A binder for this hemerythrin domain-containing protein from Propionibacteriaceae faces a mixed surface, where aromatic and aliphatic side chains lie close to acidic ones. It must cover the nonpolar groups while leaving the carboxylates with water or polar partners.

Target sequence: MCEYCGCRQNPAIGQLMDEHDQLLTQIDAAQRALANGDGPALERCLAEFSALLTQHTGLEERGIFAAMVTADEFTETIEQLTEEHRSLDRVLARLDTTADDLADQLAEMARDLAEHIDKENNGIFPASVVSLHPQEWAIVEQAHAQQS

The starting design is a minibinder of 93 residues: SDKELLEKLFEAAEEVVKNGIKNYKEYIYEELNIEEDEEREEFSREEKKKLKKLLLKRNGEEKDTYFIIFEAIVKSIVRENPKLRKIVRKALQ

Folding the sequences together gives this model.
């Protein structure tokens, strides 16, 4: 959690951080479902995770990432984080729920997700609060208003 | 001196990141013993690249969350304070 900028109190960042918590909960639930041999629960967890990930990463890219790029702030980091979104998308799309090593694949995806989230929660989100001005925050607000 | 003030800025910014100091502007201006100012002026893209390079020499790794925040804080202060901005621009020469 960011301690020096009050990031979670910012409505747009707070929503994104809540979604991070949900994503981590959902991948953990998928890992538990697999360990319990609960195929229907596993499939539900992965479907919910995939849907939220797509919505979440799309919102980040249209909102706070676009705002940072417009401000010409940390654009190389934004490009890296965007590529990590695509990497997660590819891993999820290729996931074979009948694979012998599915538990290892889920664990790796969970670790990669947690590392990605850390860079956002404790890096780019605090940096945005410090760096962005009202005109760039308007980009974020518009994206979050249009998310439905 | 200009060099001493610049070093104090970097040390104060490092302390902010290390200890998660919530009111970082207040802390930094108090540590530097200078007046807060809000006369904002943006650095050019080339100046931003040179500043990042200068800060990397001090703090190592561009993609580290610690470095990202450190860079953001330094830029935030320098953009709004004409005295610090002048000193930093001189250091980028």
């Amino acid at each position: 959690m960011c301690e020096y900028c009050g990031c979670r109190q910012n409505p747009a960042i707070g929503q994104l951080m809540d979604e991070h918590d949900q994503l981590l909960t959902q991948i953990d639930a998928a890992q538990r479902a697999l360990a319990n041999g609960d195929g229907p629960a596993l499939e539900r967890c992965l479907a919910e995770f995939s849907a939220l990930l797509t919505q979440h990463t799309g919102l980040e890219e249209r909102g706070i990432f676009a705002a940072m790029v417009t401000a010409d702030e940390f654009t190389e980091t934004i490009e890296q984080l965007t590529e990590e979104h695509r990497s997660l998308d590819r891993v999820l799309a290729r996931l074979d729920t009948t694979a012998d090593d599915l538990a290892d694949q889920l664990a790796e995806m969970a670790r990669d997700l947690a590392e990605h989230i850390d860079k956002e929660n404790n890096g780019i989100f605090p940096a945005s609060v410090v760096s962005l001005h009202p005109q760039e925050w308007a980009i974020v607000e518009q994206a979050h208003a249009q998310q439905s | 001196s200009d060099k001493e003030l610049l070093e104090k800025l970097f040390e104060a910014a490092e302390e902010v990141v290390k200890n998660g100091i919530k009111n970082y502007k207040e802390y930094i201006y108090e540590e530097l013993n200078i007046e807060e100012d809000e006369e904002r002026e943006e650095f050019s893209r080339e100046e931003k690249k040179k500043l990042k390079k200068l800060l990397l020499k001090r703090n190592g790794e561009e993609k580290d969350t610690y470095f990202i925040i450190f860079e953001a804080i330094v830029k935030s202060i320098v953009r709004e304070n004409p005295k610090l901005r002048k000193i930093v621009r001189k250091a980028l020469q």

All structures and outcomes here are computed rather than measured, so they are plausible but unverified. Each step mutates the working design, the best so far, and is compared with it.

## Step 1: Y24V and A72V

This pair is strongly disfavored by the calculation. Binder Ala72, in helix 4, nestles against target Phe74, Ala127 and Val130, and binder Tyr24, in helix 2, also covers Val130. The variant has no reliable docked position. Crowding at 72 or lost coverage at 24 could be responsible.

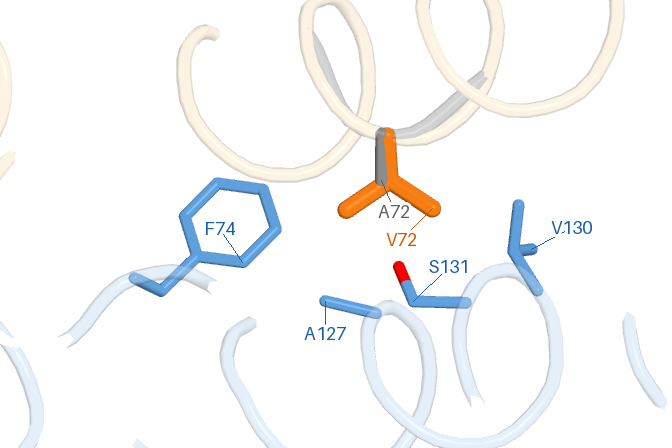
A72V laid onto the earlier design's pose, with the old side chain gray, the new one orange and target Phe74, Ala127, Val130 and Ser131 blue. Only one of the repeated predictions is pictured each time, with dashes for its possible hydrogen bonds; the text goes by what most predictions agree on, which may be fewer bonds.

## Step 2: V17K and E71N

These mutations are expected to hurt. Binder residue 17, in helix 1, still grazes target Tyr4, and residue 71, in helix 4, still lies against target Phe74. Elsewhere, binder Lys48 loses its salt bridge to target Asp72 while new hydrogen bonds form, so the cause is unclear.

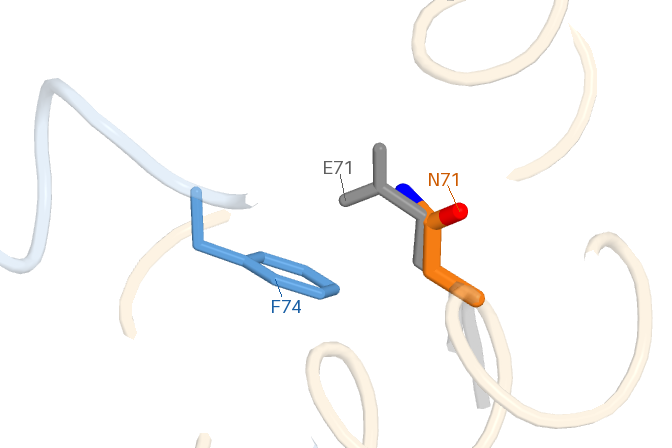
E71N beside target Phe74.

## Step 3: E42N and A72G

The variant is predicted to bind far more weakly, and the model cannot place it with confidence. Neutralizing the binder's loop residue Glu42 should ease repulsion from target Glu73. Glycine at 72, however, removes a packed methyl group and tends to destabilize helices, making it the likelier culprit.

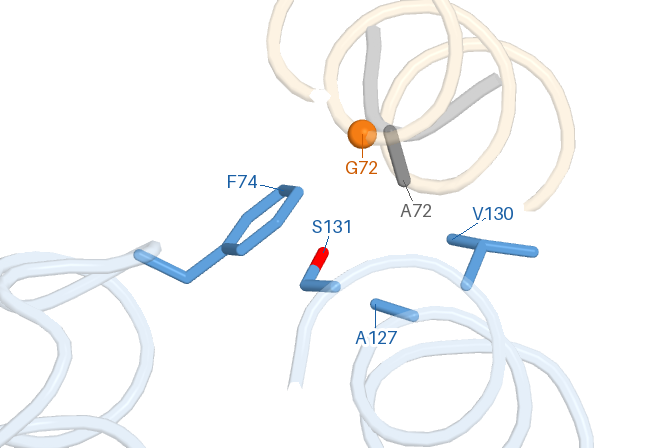
A72G with target Phe74, Ala127, Val130 and Ser131.

## Step 4: E71D and R79E

Together these are predicted to be highly deleterious. The shorter Asp71 scarcely reaches target Phe74, and reversing the charge at binder position 79 removes a salt bridge from helix 4 to target Glu73. Binder Lys48 also releases target Asp72. Both poorer packing and extra negative charge may contribute.

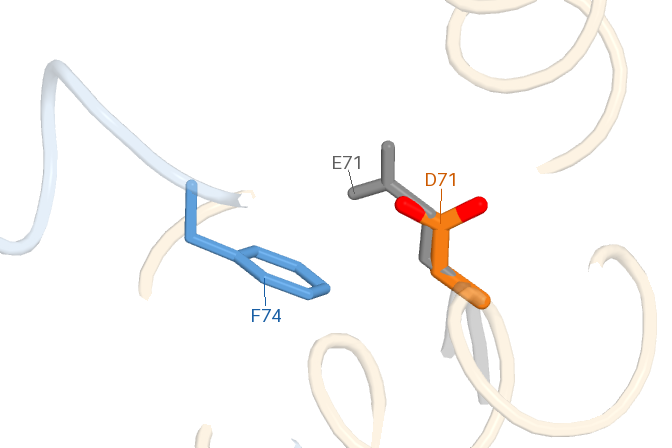
E71D beside target Phe74.

## Step 5: I21Y and S76E

The calculation favors this pair, and both join the working design. Binder Ser76, in helix 4, only brushes target Val130, whereas the longer glutamate rests on it and hydrogen-bonds to target His133. In a binder loop, Tyr21 keeps a light contact with target Tyr4 and adds one with Cys5. The contacts point to position 76, but neither mutation is tested alone.

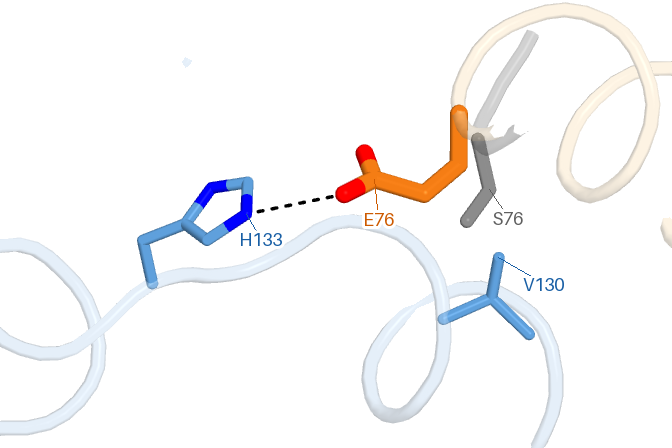
S76E with target Val130 and His133.

## Step 6: A72Q

On its own, this mutation is expected to hurt badly. No dependable complex emerges once glutamine replaces the binder's alanine. A long, polar side chain probably cannot fit where a methyl group meets target Phe74, Ala127 and Val130.

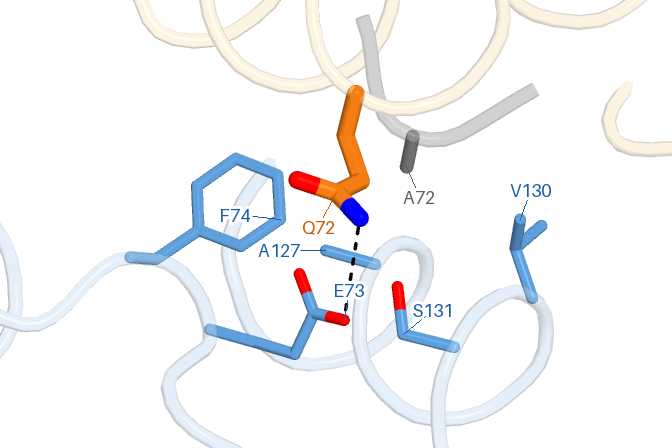
A72Q among target Glu73, Phe74, Ala127, Val130 and Ser131.

## Step 7: R40N and R45N

Much weaker binding is predicted. The binder's loop residue Arg40 packs against and hydrogen-bonds to target His133, while Arg45, in helix 3, pairs with target Asp72. The short, neutral asparagines keep neither interaction. Binder Arg79 takes over at His133, but Lys48 loses its bonds to target Asp72 and Glu73, suggesting that helix 3 has lost its hold on these acids.

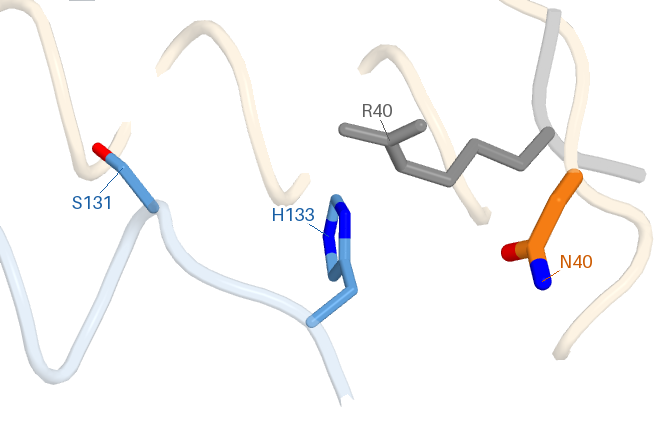
R40N near target Ser131 and His133.

## Step 8: G20L and Y21H

These loop mutations are heavily disfavored. Binder Leu20 settles against target Glu3 and Tyr4, where glycine hardly makes contact, while His21 loses the tyrosine's light touch on target Cys5. The contacts explain little, though the loop may need glycine's backbone freedom or the larger ring.

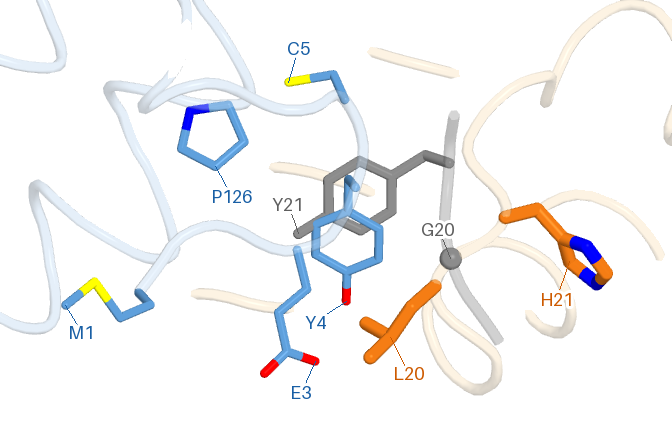
G20L and Y21H with target Met1, Glu3, Tyr4, Cys5 and Pro126.

## Step 9: Y21K and Y24K

A large loss of affinity is predicted. Binder Lys21 still skims target Tyr4 but no longer Cys5, and Lys24 still lies on target Val130. Flexible, charged chains are probably poor substitutes for aromatic rings on these largely nonpolar groups.

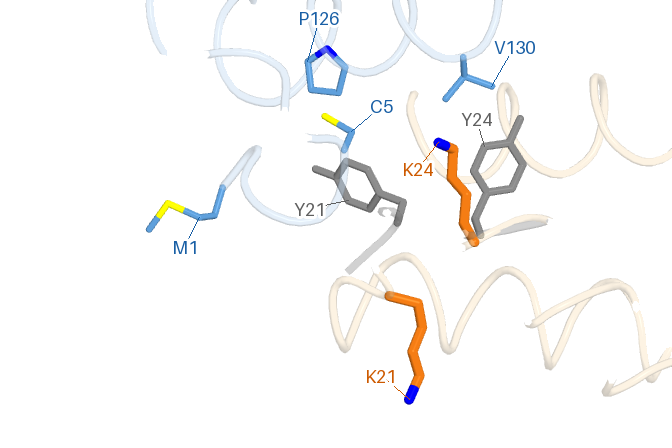
Y21K and Y24K near target Met1, Cys5, Pro126 and Val130.

## Step 10: T65N

This mutation is predicted to be beneficial and is carried forward. In binder helix 4, Thr65 sits against target Asn122 and Gly123. Asparagine preserves that fit and adds a hydrogen bond to target Asp118. Pairing an amide donor with a carboxylate plausibly explains the gain.

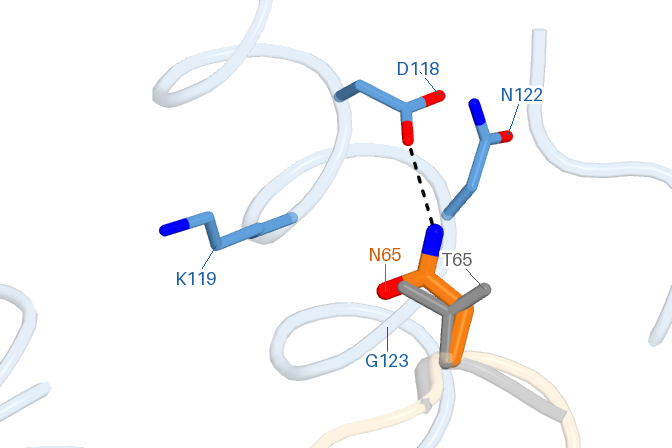
T65N with target Asp118, Lys119, Asn122 and Gly123.

## Step 11: A72M

Methionine here is predicted to be very deleterious. It keeps the alanine's contacts with target Ala127 and Val130 but trades Phe74 for Pro126, and binder Tyr24 comes off Val130. Since even a flexible, nonpolar chain fares poorly, the limit appears to be space.

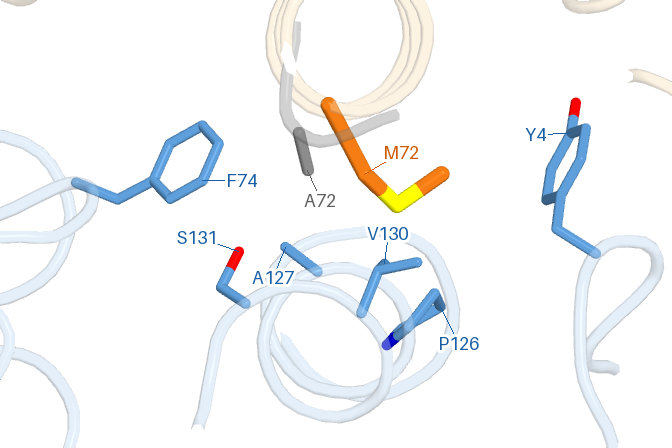
A72M among target Tyr4, Phe74, Pro126, Ala127, Val130 and Ser131.

## Step 12: Y24V

The calculation disfavors this mutation. The binder's tyrosine reaches target Val130, whereas the shorter valine makes no lasting contact. The penalty is smaller than in step 1, hinting that A72V adds harm there, although the working design has since changed.

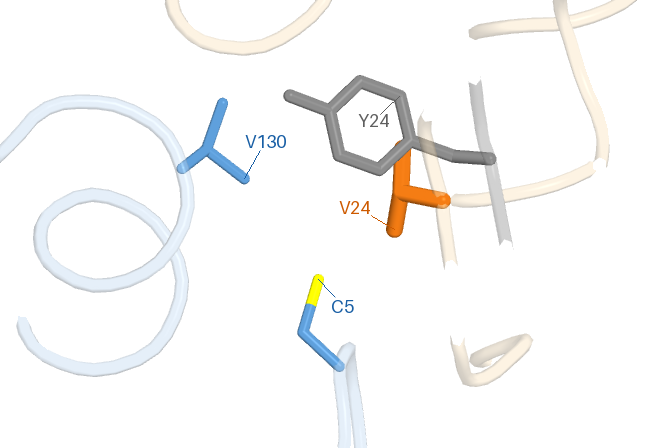
Y24V near target Cys5 and Val130.

## Step 13: K63N

The predicted effect is neutral, and the working design stays as it is. The binder's loop residue Lys63 lies against target Gln80 and hydrogen-bonds to it, while asparagine only grazes Thr77 and Gln80. That hydrogen bond seems to contribute little, perhaps because water serves as well.

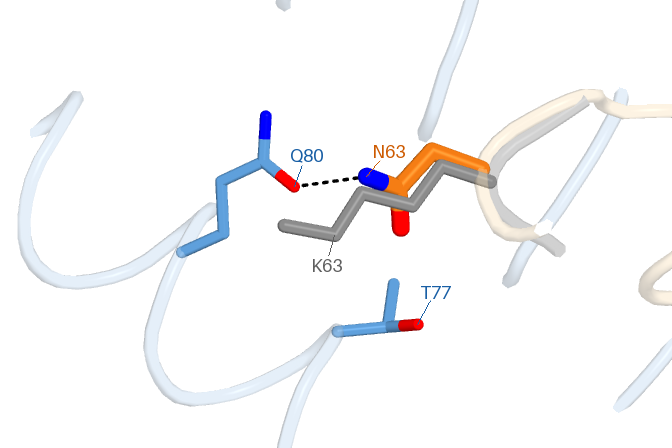
K63N beside target Thr77 and Gln80.

## Step 14: Y24I and A72F

This variant is expected to bind much more weakly, and its placement on the target is uncertain. It shortens binder residue 24 over target Val130 and puts a bulky ring in the small space at 72. Earlier single mutations suggest that both cost something.

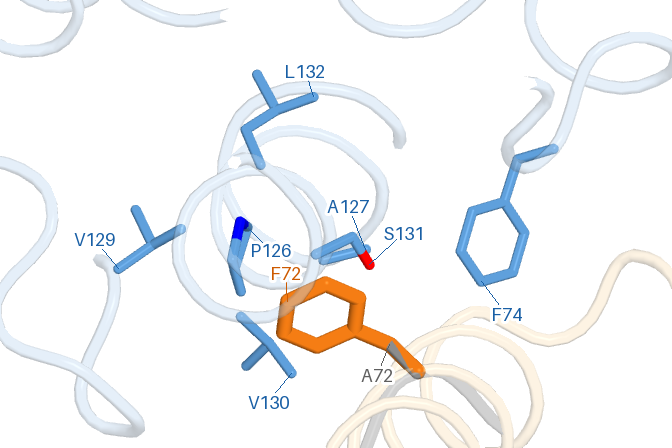
A72F laid onto the earlier design's pose, with target Phe74, Pro126, Ala127, Val130 and Ser131.

## Step 15: F43L and R79Y

These mutations are expected to help, and both are kept. Binder Arg79 forms a salt bridge with target Glu73 and a hydrogen bond to the Ser131 backbone. Tyrosine replaces these with a hydrogen bond to Glu73, so positive charge seems dispensable here.

The binder's loop residue 43 makes no steady target contact before or after, but could act through the fold. Elsewhere, binder Lys52 gains a salt bridge to target Glu76, while binder Arg40 and Lys63 lose hydrogen bonds. Neither mutation can be credited alone.

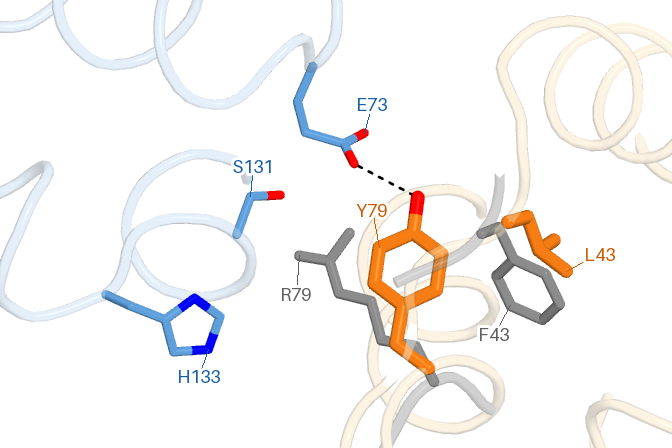
R79Y and F43L, with target Glu73, Ser131 and His133.

## Step 16: V17L and N65I

The calculation weighs heavily against this pair. Binder Ile65 still meets target Asn122 but loses Gly123 and cannot hydrogen-bond to Asp118, which fits the reading of step 10. Leucine at 17 brushes target Met1 instead of Tyr4, and binder Ile69 also leaves Tyr4, so the cost may be shared.

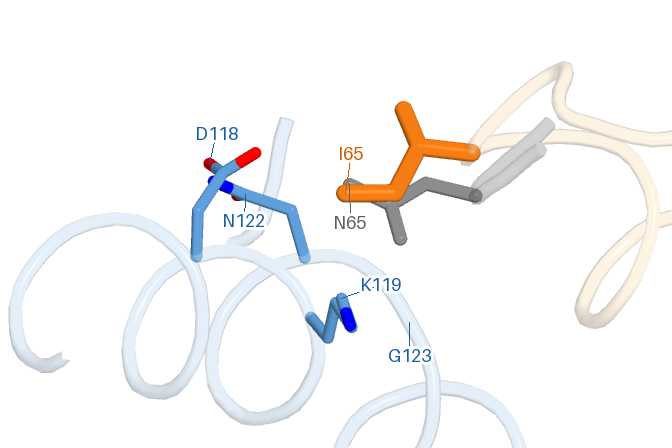
N65I with target Asp118, Lys119, Asn122 and Gly123.

## Step 17: V17A

Weaker binding is predicted. Binder Val17 has only a marginal contact with target Tyr4, and alanine has none that persists. So small a loss hardly explains the result, and valine may also support the binder's own packing.

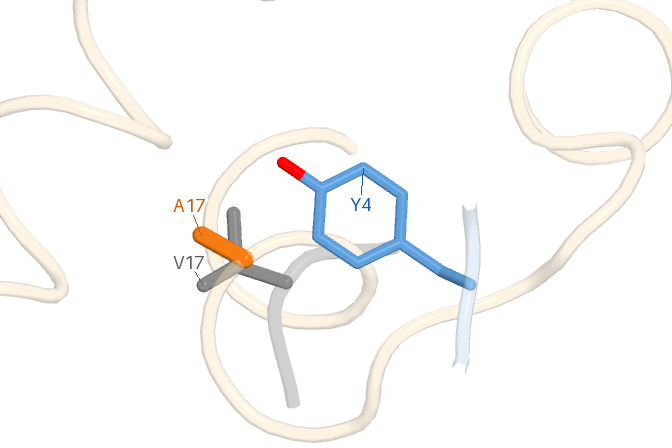
V17A near target Tyr4.

## Step 18: K52H

This mutation is expected to make little difference and is not adopted. Binder Lys52, in helix 3, forms a salt bridge with target Glu76 that histidine does not maintain. Binder Lys63 pairs with that glutamate instead, which may compensate.

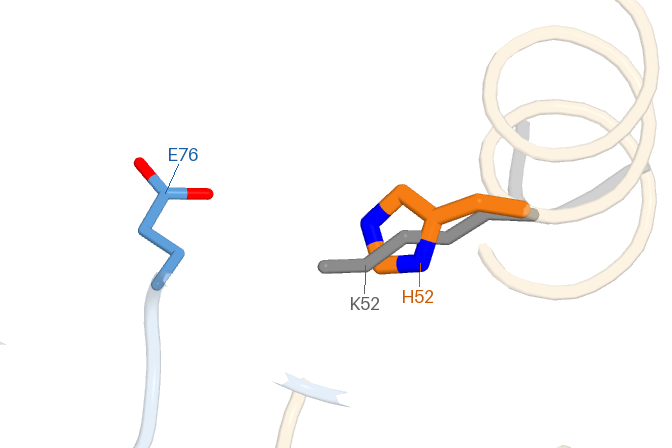
K52H near target Glu76.

## The final design

The best design overall comes from step 15 and carries I21Y, F43L, T65N, S76E and R79Y. It is predicted to bind far more tightly than the start, with a confidently modelled interface.

Final sequence: SDKELLEKLFEAAEEVVKNGYKNYKEYIYEELNIEEDEEREELSREEKKKLKKLLLKRNGEEKDNYFIIFEAIVKEIVYENPKLRKIVRKALQ

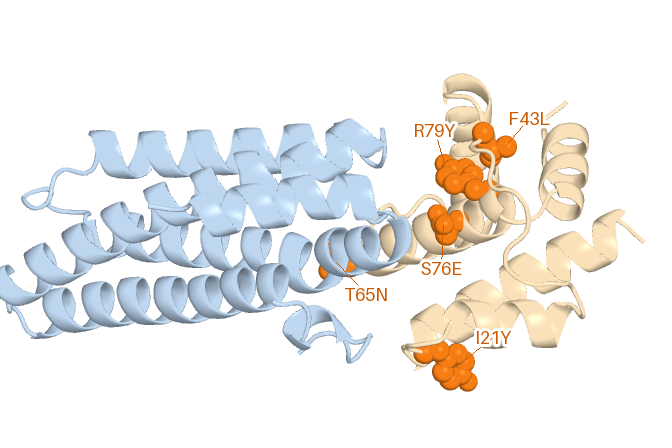
The final complex, with the target pale blue, the binder pale orange and the side chains that differ from the start as orange spheres.

## What this target wants

The predictions favor a close nonpolar fit centered on binder helix 4. Ala72 sits against target Phe74, Ala127 and Val130, while binder Ile68, Ile69, Glu71 and Ile73 extend the packing over target Phe74, Tyr4, Pro126 and Val130. Binder position 24 does best with a tyrosine that reaches Val130.

Around this core, the calculation favors polar partners. The clearest is an asparagine at binder position 65 for target Asp118. Binder Glu76 for target His133 and binder Tyr79 for target Glu73 have support only from paired mutations. Binder Arg45, Lys48 and Lys75 supply positive charge to target Asp72 and Glu73, whereas Lys52 and Lys63 each appear replaceable.

Above all, the predictions advise against replacing the binder's Ala72. They also disfavor shortening its Tyr24 or Val17. Less certainly, because the mutations come in pairs, they warn against removing the arginines at 40 and 45, placing an acid at 79 or a nonpolar residue at 65, and disturbing Gly20 and Tyr21.